The starting design is a nanobody of 119 residues, modelled against an HTH merR-type domain-containing protein from the Parcubacteria group, of which the sequence shown may be a single domain. It sits against a largely helical surface and uses framework residues as well as all three CDR loops. The effects on binding described here are inferred from computed structures, and none has been tested by experiment.

Target sequence: MKNKNKKYTAGLRILSAKEAKAQKLVKIGEIAQEYRILPSTINFYTREGLLPEDARSIGGYRLYDRDRALAVLKKIEHLQRAKRCTIEEIKKML

Starting nanobody: QVQLQESGGGLVQAGGSLRLSCAASGSTLRIDIMGWYRQAPGKLRELVAAILDTGRTFYADSVKGRFTISRDNAKNTVYLQMNSLKAEDTAVYYCNAVLVDSDDLEDYWGQGTQVTVSS

Modelled complex:
Amino acid sequence: MKNKNKKYTAGLRILSAKEAKAQKLVKIGEIAQEYRILPSTINFYTREGLLPEDARSIGGYRLYDRDRALAVLKKIEHLQRAKRCTIEEIKKML
Amino acid sequence: QVQLQESGGGLVQAGGSLRLSCAASGSTLRIDIMGWYRQAPGKLRELVAAILDTGRTFYADSVKGRFTISRDNAKNTVYLQMNSLKAEDTAVYYCNAVLVDSDDLEDYWGQGTQVTVSS
């Protein structure tokens, strides 16, 4: 098993493809394409606690509510444009 | 594969400065994020600073105003200028690089370099 999803087993919902579709959850790639940001940046934000994922797929991919994710990304960008916020400060404001 | 090589660690007195460097090699890959994490004995690894390929930076509260991260994209190298060092900064510092890959995201870690701040 690849190691990319090892950290997220406790307390996290794991959804089949059918369940994820029914809840309208999307993978990082769709968010990255829509917001015009690299997928690795979204992964970084999730890893550092700025953009929590909503679920995991059975295959280990991170799943997000599209509208919530886009709203959080917009807020991170706004705070970062001031160039004065630490990551902890951004977390407090989200 | 990408390999990360840290340098610049060592022993320094409180109030002193160190400059860490981390060079990524073996790469035709685009590196989106480079950064520094640290781990003190008995503690979890924590983010110190990160820098995106756009130049956007992120810092932990504990180092803001004292540490500065920068990168040279032509050399795939990230730097951490550490000023006003404190005993609490004593840790192994690890370089991290995150590469662009659609849905199969990978990151790479260096071996670590020890920073020890004496009083």

Residues are numbered sequentially along each chain, without an antibody numbering scheme. The nanobody's Ile33, Ala50 and Phe58 gather around the target's Phe44, and its Asp32 hydrogen-bonds to target Ser40 and Thr41. Target Arg47 meets Tyr37, Asn96 and Asp107 of the binder, while the backbone of binder Tyr59 pairs with that of target Ile87. Every edit is made in the nanobody, and each mutant is compared with the parent sequence, the best design up to that point.

With D32Y/D53N, predicted affinity falls sharply. In the parent, Asp32 of CDR1 lies against target Leu38 and Ser40 and supplies the hydrogen bonds just described, whereas Asp53 of CDR2 only grazes Leu38. The mutant cannot be placed reliably on the target, so its contacts are unknown. A tyrosine may be too bulky for the space at position 32, although the two edits cannot be separated.

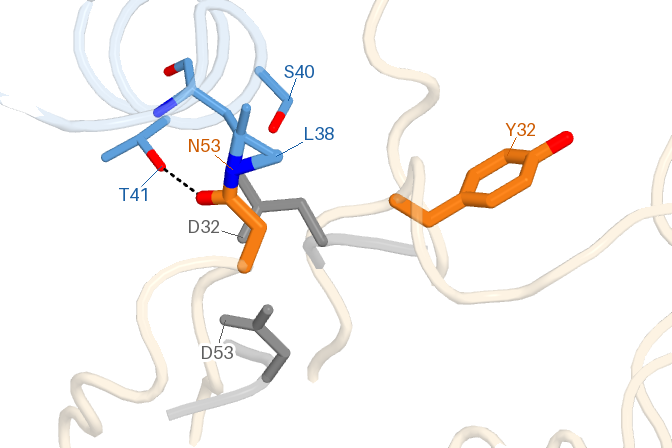
D32Y/D53N near target Leu38, Ser40 and Thr41, with old side chains in gray, new ones in orange and target residues in blue. The close-ups each come from a single predicted structure, whose polar contacts are dashed; the text follows the consensus of the predictions, so the two can differ.

The F58D/N96D mutant has reduced predicted binding, and its pose is also uncertain. Phe58 of CDR2 normally rests on target Phe44, Tyr45, Gln80 and Ile90, and Asn96 of CDR3 hydrogen-bonds to target Arg47. An aspartate at 58 would bring a charge into mostly nonpolar surroundings, a plausible cost that an acid near Arg47 may not repay.

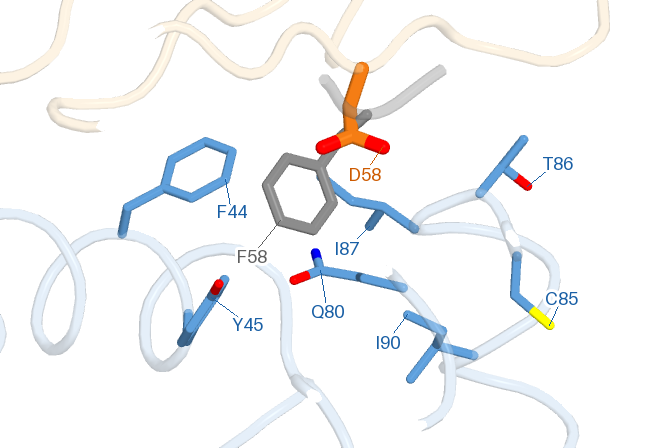
F58D with target Phe44, Tyr45, Gln80, Cys85, Thr86, Ile87 and Ile90.

D103K/L105Y leaves predicted binding essentially unchanged. Both positions are in CDR3. Lys103 keeps the aspartate's contact with target Tyr61 but loses its hydrogen bond to the Gly29 backbone. Tyr105 retains the leucine's contact with target Asn43, leaves Ser40, and reaches Asn5, Ile28 and Arg62. This part of the loop appears able to exchange partners at little net cost, and the parent is retained.

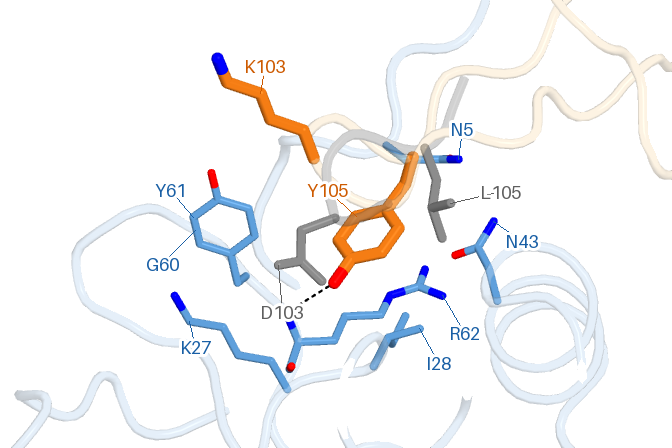
D103K/L105Y among target residues that include Asn5, Ile28, Asn43, Tyr61 and Arg62.

On introducing L52Y/R56Y/D104Y, the modelled interface deteriorates severely. In the parent's CDR2, Leu52 brushes target Thr41 and Arg56 leans on Gln80, while Asp104 in CDR3 forms salt bridges with target Lys2 and Lys4. Three tyrosines add considerable bulk and remove two charges, but without a dependable pose the loss cannot be traced to any one of them.

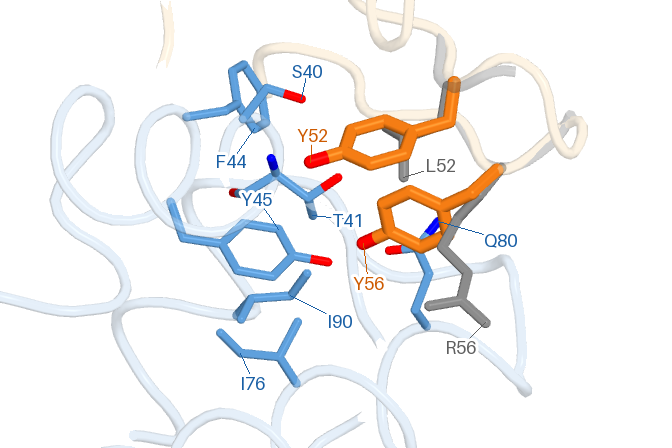
L52Y and R56Y overlaid on the parent's pose, near target residues including Thr41, Phe44, Tyr45 and Gln80.

Predicted affinity rises with V98M. Valine at this CDR3 position contacts target Ser40, and the longer, flexible methionine keeps that contact while extending to Phe44. Elsewhere, binder Tyr108 settles against target Lys2, and Asp32 loses its hydrogen bond to the Thr41 backbone. Better nonpolar coverage of the phenylalanine is the likely source of the gain, and Met98 enters the parent sequence.

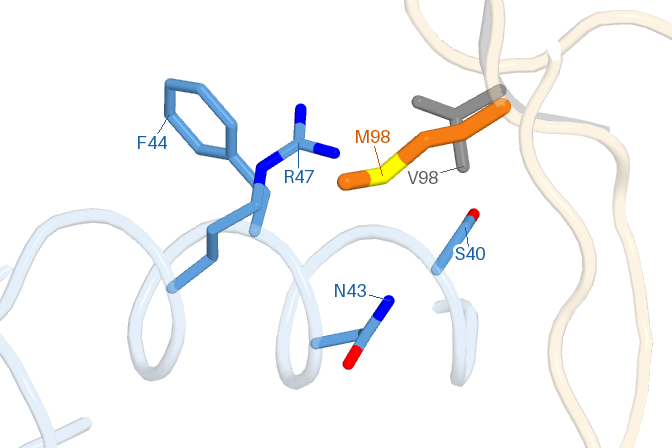
V98M beside target Ser40, Asn43, Phe44 and Arg47.

D107Y lowers predicted affinity. The CDR3 aspartate forms a salt bridge with target Arg47, whereas the neutral tyrosine makes only a glancing contact with Asn3. A new contact between binder Leu105 and target Arg62 does not make up the difference. Because this is a single edit, it offers fairly direct evidence that the ion pair is useful.

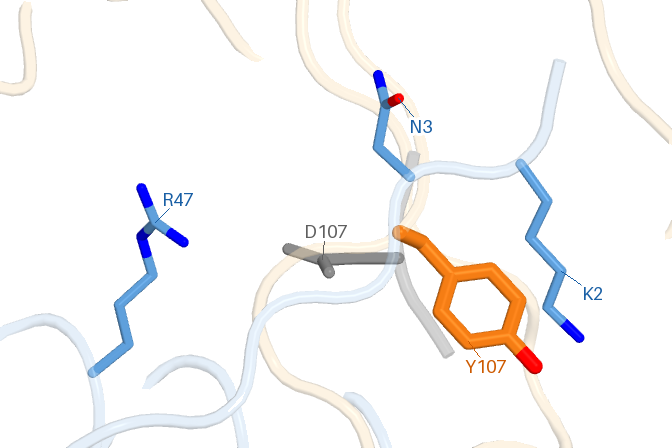
D107Y with target Lys2, Asn3 and Arg47.

For D32G/R56S/D101P, predicted binding stays about the same. Gly32 gives up the hydrogen bonds to target Ser40 and Thr41. Ser56 loses the salt bridge that Arg56 makes with target Glu77 in the current parent and scarcely reaches Gln80, but it also removes a positive charge from beside Arg81. Pro101 in CDR3 drops a faint contact with target Pro39.

Meanwhile, binder Asp53, Phe58 and Leu105 gain contacts with target Leu38, Ile76 and Arg62, respectively, and Tyr108 leaves Lys2. These changes may offset one another. The edits are not kept, but they suggest that Asp32 is replaceable and that crowding could explain the earlier tyrosine result better than lost hydrogen bonds do.

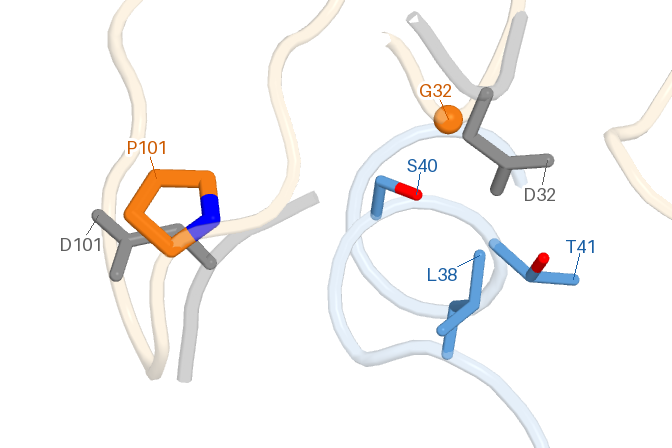
D32G and D101P, drawn with target Leu38, Ser40 and Thr41.

With N96Q, the modelled interface deteriorates. Glutamine still hydrogen-bonds to target Arg47, as asparagine does, but binder Val100 loses contact with target Leu38. The extra methylene may force a small adjustment of CDR3. An amide can keep its partner and still fit less well.

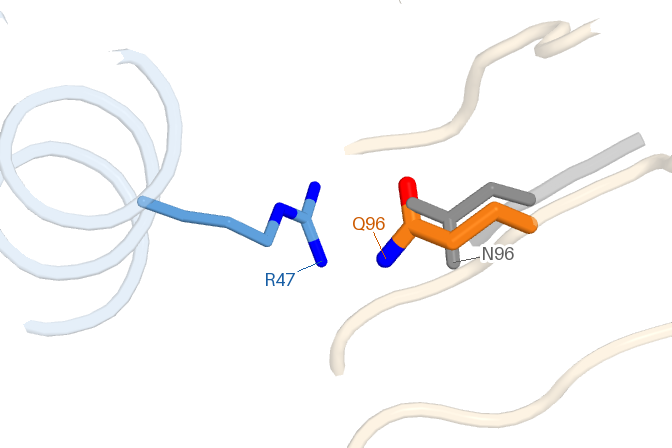
N96Q next to target Arg47.

E106D/Y108W makes no appreciable difference to predicted binding. The parent's Glu106 forms a salt bridge with target Lys4 and its Tyr108 lies against Lys2, but neither replacement holds a steady contact. These CDR3 interactions with the target's N-terminus therefore seem to contribute little. The parent stays as it is.

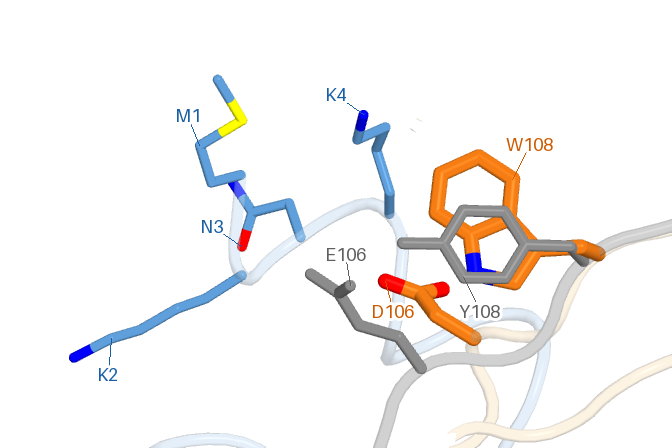
E106D/Y108W alongside target Met1, Lys2, Asn3 and Lys4.

A large fall in predicted affinity follows L52S/M98F/D107E, and no trustworthy pose emerges. Serine shrinks a side chain that only skims target Thr41. Phenylalanine puts a rigid ring where Met98 fits against target Ser40 and Phe44, and glutamate keeps the charge that pairs with Arg47 but lengthens its reach. Crowding at 98 or altered geometry at 107 could be responsible, though neither is tested alone.

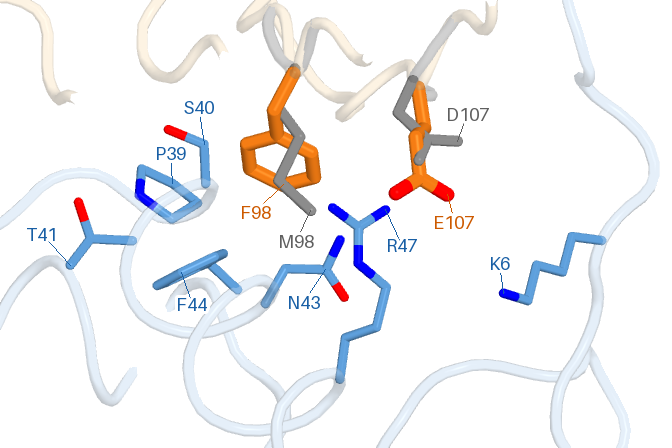
M98F and D107E superimposed on the parent's pose, near target residues including Ser40, Asn43, Phe44 and Arg47.

Predicted binding is improved by L52F/F58L, which in effect moves an aromatic ring along CDR2. Where Leu52 hardly meets target Thr41, Phe52 sits against both Thr41 and Phe44. Leu58 preserves the contacts with target Phe44 and Ile87, gives up Tyr45 and Gln80, and adds Thr86. The backbone hydrogen bond from binder Thr57 to target Gln80 disappears, as does the contact of Tyr108 with Lys2.

The pair probably encloses target Phe44 more effectively while keeping position 58 nonpolar, and both edits are carried forward. The earlier mutant containing Tyr52 had other changes and retained Phe58, so it does not establish that a ring is unwelcome at 52.

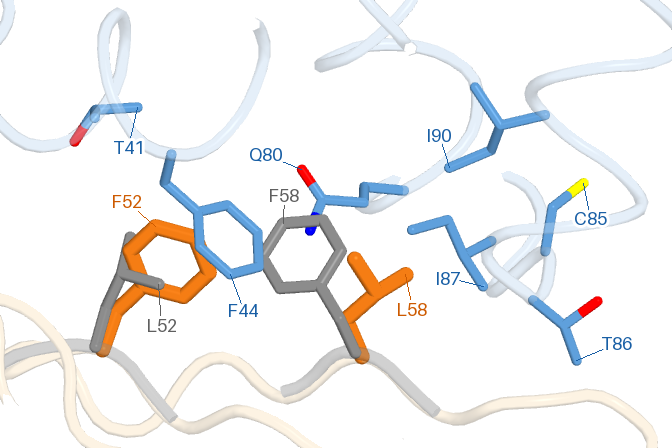
L52F/F58L amid target residues including Thr41, Phe44, Gln80, Thr86 and Ile87.

L105V/D107H greatly reduces predicted binding and leaves the pose unresolved. In this parent, Leu105 has only a slight contact with target Asn3, while Asp107 still pairs with Arg47. Histidine cannot provide the negative charge, so the result is consistent with D107Y, although the β-branched valine may also disturb the loop.

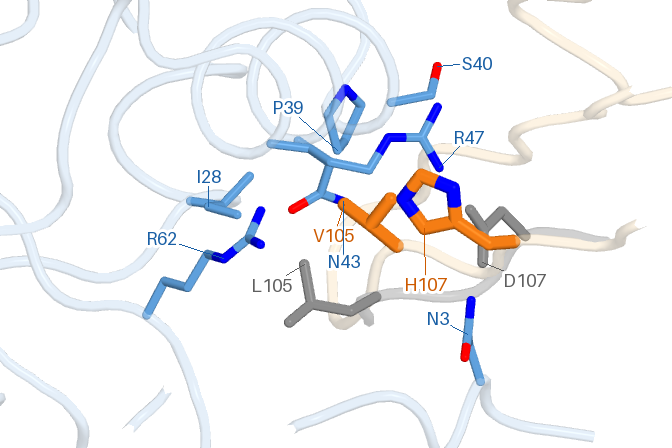
L105V/D107H placed on the parent's pose, with target residues including Asn3, Asn43, Arg47 and Arg62.

The modelled interface improves with T54I/D103Y/D104E. Position 54 in CDR2 has no steady target contact before or after, and Tyr103 touches target Tyr61 more lightly than the aspartate does. Asp104, whose backbone hydrogen-bonds to target Asn43 in this parent, gives way to a glutamate that lies against Tyr61 and hydrogen-bonds to it. That longer reach is a plausible contributor, but the credit belongs to the set, and all three edits join the parent sequence.

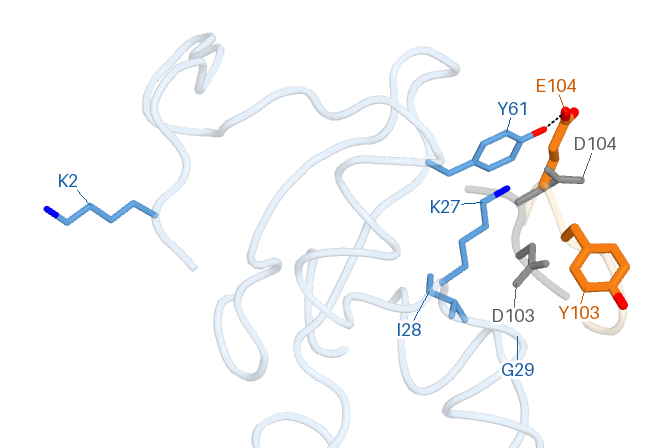
D103Y and D104E with target Lys2, Lys27, Ile28, Gly29 and Tyr61.

Predicted binding is practically unchanged by Y59F. This CDR2 residue hydrogen-bonds to target Ile87 through the two backbones, and removing the side-chain hydroxyl leaves that bond intact. The parent keeps its tyrosine.

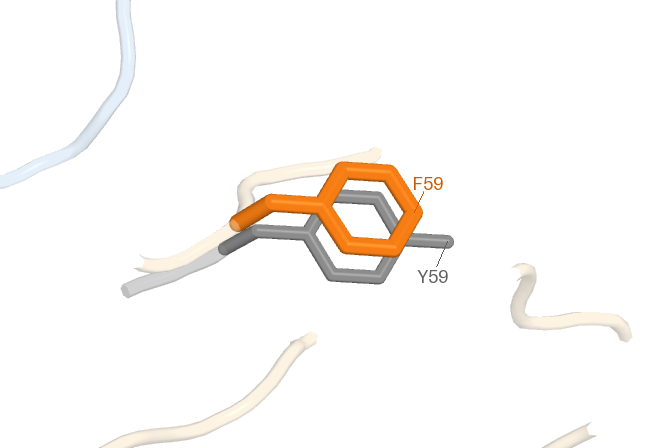
Y59F, with no target residue close enough to be drawn.

G55A/Y103G raises predicted affinity. Neither glycine nor alanine at CDR2 position 55 holds a target contact, and Gly103 surrenders the tyrosine's faint touch on target Tyr61. The interface shifts elsewhere: binder Leu47 trades target Glu48 for Phe44, Met98 trades Arg47 for Ser40, Arg56 comes against Arg81, and Val100 leaves Leu38. Contacts at the edited sites do not explain the gain, which may arise from altered loop conformations. Both edits are adopted.

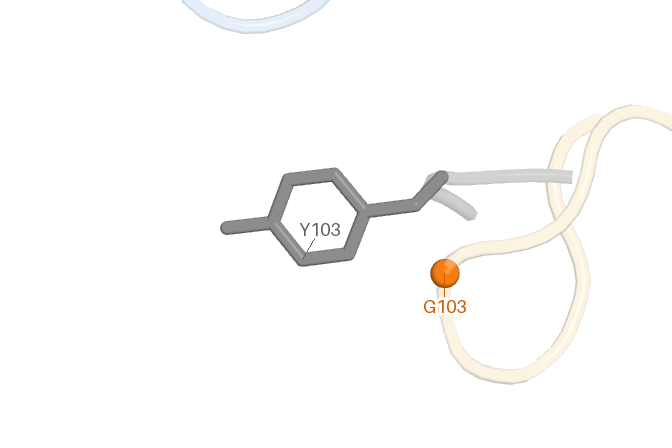
Y103G, shown without target residues because none lies close enough.

Under I33T/Y59R/L99P, predicted affinity falls steeply. Thr33 in CDR1 still contacts target Phe44 and replaces the isoleucine's packing against Ser40 with a hydrogen bond. Arg59 preserves the backbone bond to target Ile87, and Pro99 in CDR3 grazes Ser40 much as leucine does. Binder Lys64 exchanges a hydrogen bond to the target's Arg84 backbone for a salt bridge with Glu89, while Asp32 loses its packing against Ser40 and Arg56 parts from Arg81. These modest changes do not readily account for so large a loss. A more polar neighbor for Phe44, or proline's constraint on the CDR3 backbone, may contribute.

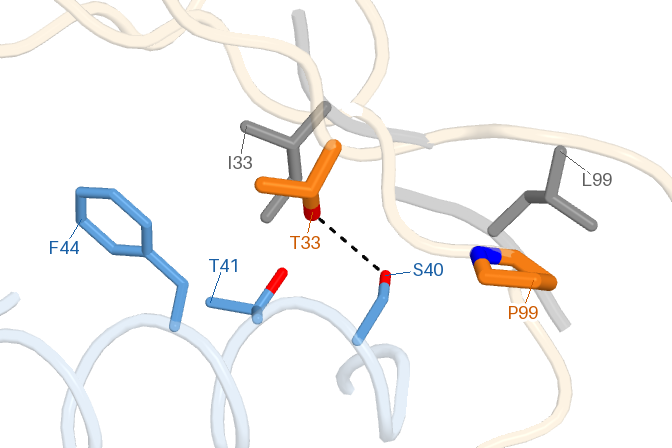
I33T and L99P near target Ser40, Thr41 and Phe44.

The best design overall is thus the parent sequence obtained with G55A/Y103G. Relative to the start it carries L52F/T54I/G55A/F58L/V98M/D103G/D104E, its predicted binding is much improved, and its interface is modelled with confidence.

Final nanobody: QVQLQESGGGLVQAGGSLRLSCAASGSTLRIDIMGWYRQAPGKLRELVAAIFDIARTLYADSVKGRFTISRDNAKNTVYLQMNSLKAEDTAVYYCNAMLVDSGELEDYWGQGTQVTVSS

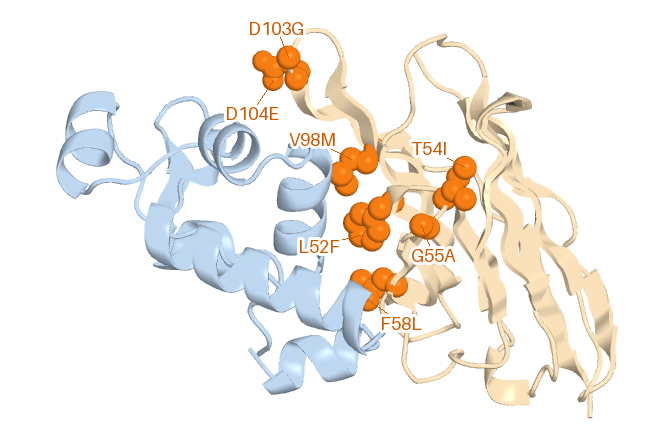
The whole final complex, with the target in pale blue, the binder in pale orange and the side chains that differ from the start as orange spheres.

The predictions favor a binder that surrounds target Phe44 with nonpolar side chains, here Ile33, Leu47, Ala50, Phe52, Leu58 and Met98. Methionine at 98 is the only gain isolated by a single edit, while phenylalanine at 52 and leucine at 58 are supported as a pair. Target Arg47 is best served by short polar partners, Asn96 and Asp107, alongside framework Tyr37. The backbone of binder residue 59 pairs with target Ile87 whichever of the tested side chains it carries, and Glu104 offers a hydrogen bond to target Tyr61. Binder position 103 needs no side chain, and contacts with the target's N-terminal lysines appear dispensable.

The models argue most directly against replacing Asp107 with a neutral ring or lengthening Asn96. On the weaker evidence of combined edits, they also discourage a charge at 58, bulky rings at 32 or 98, a polar residue at 33 and proline at 99.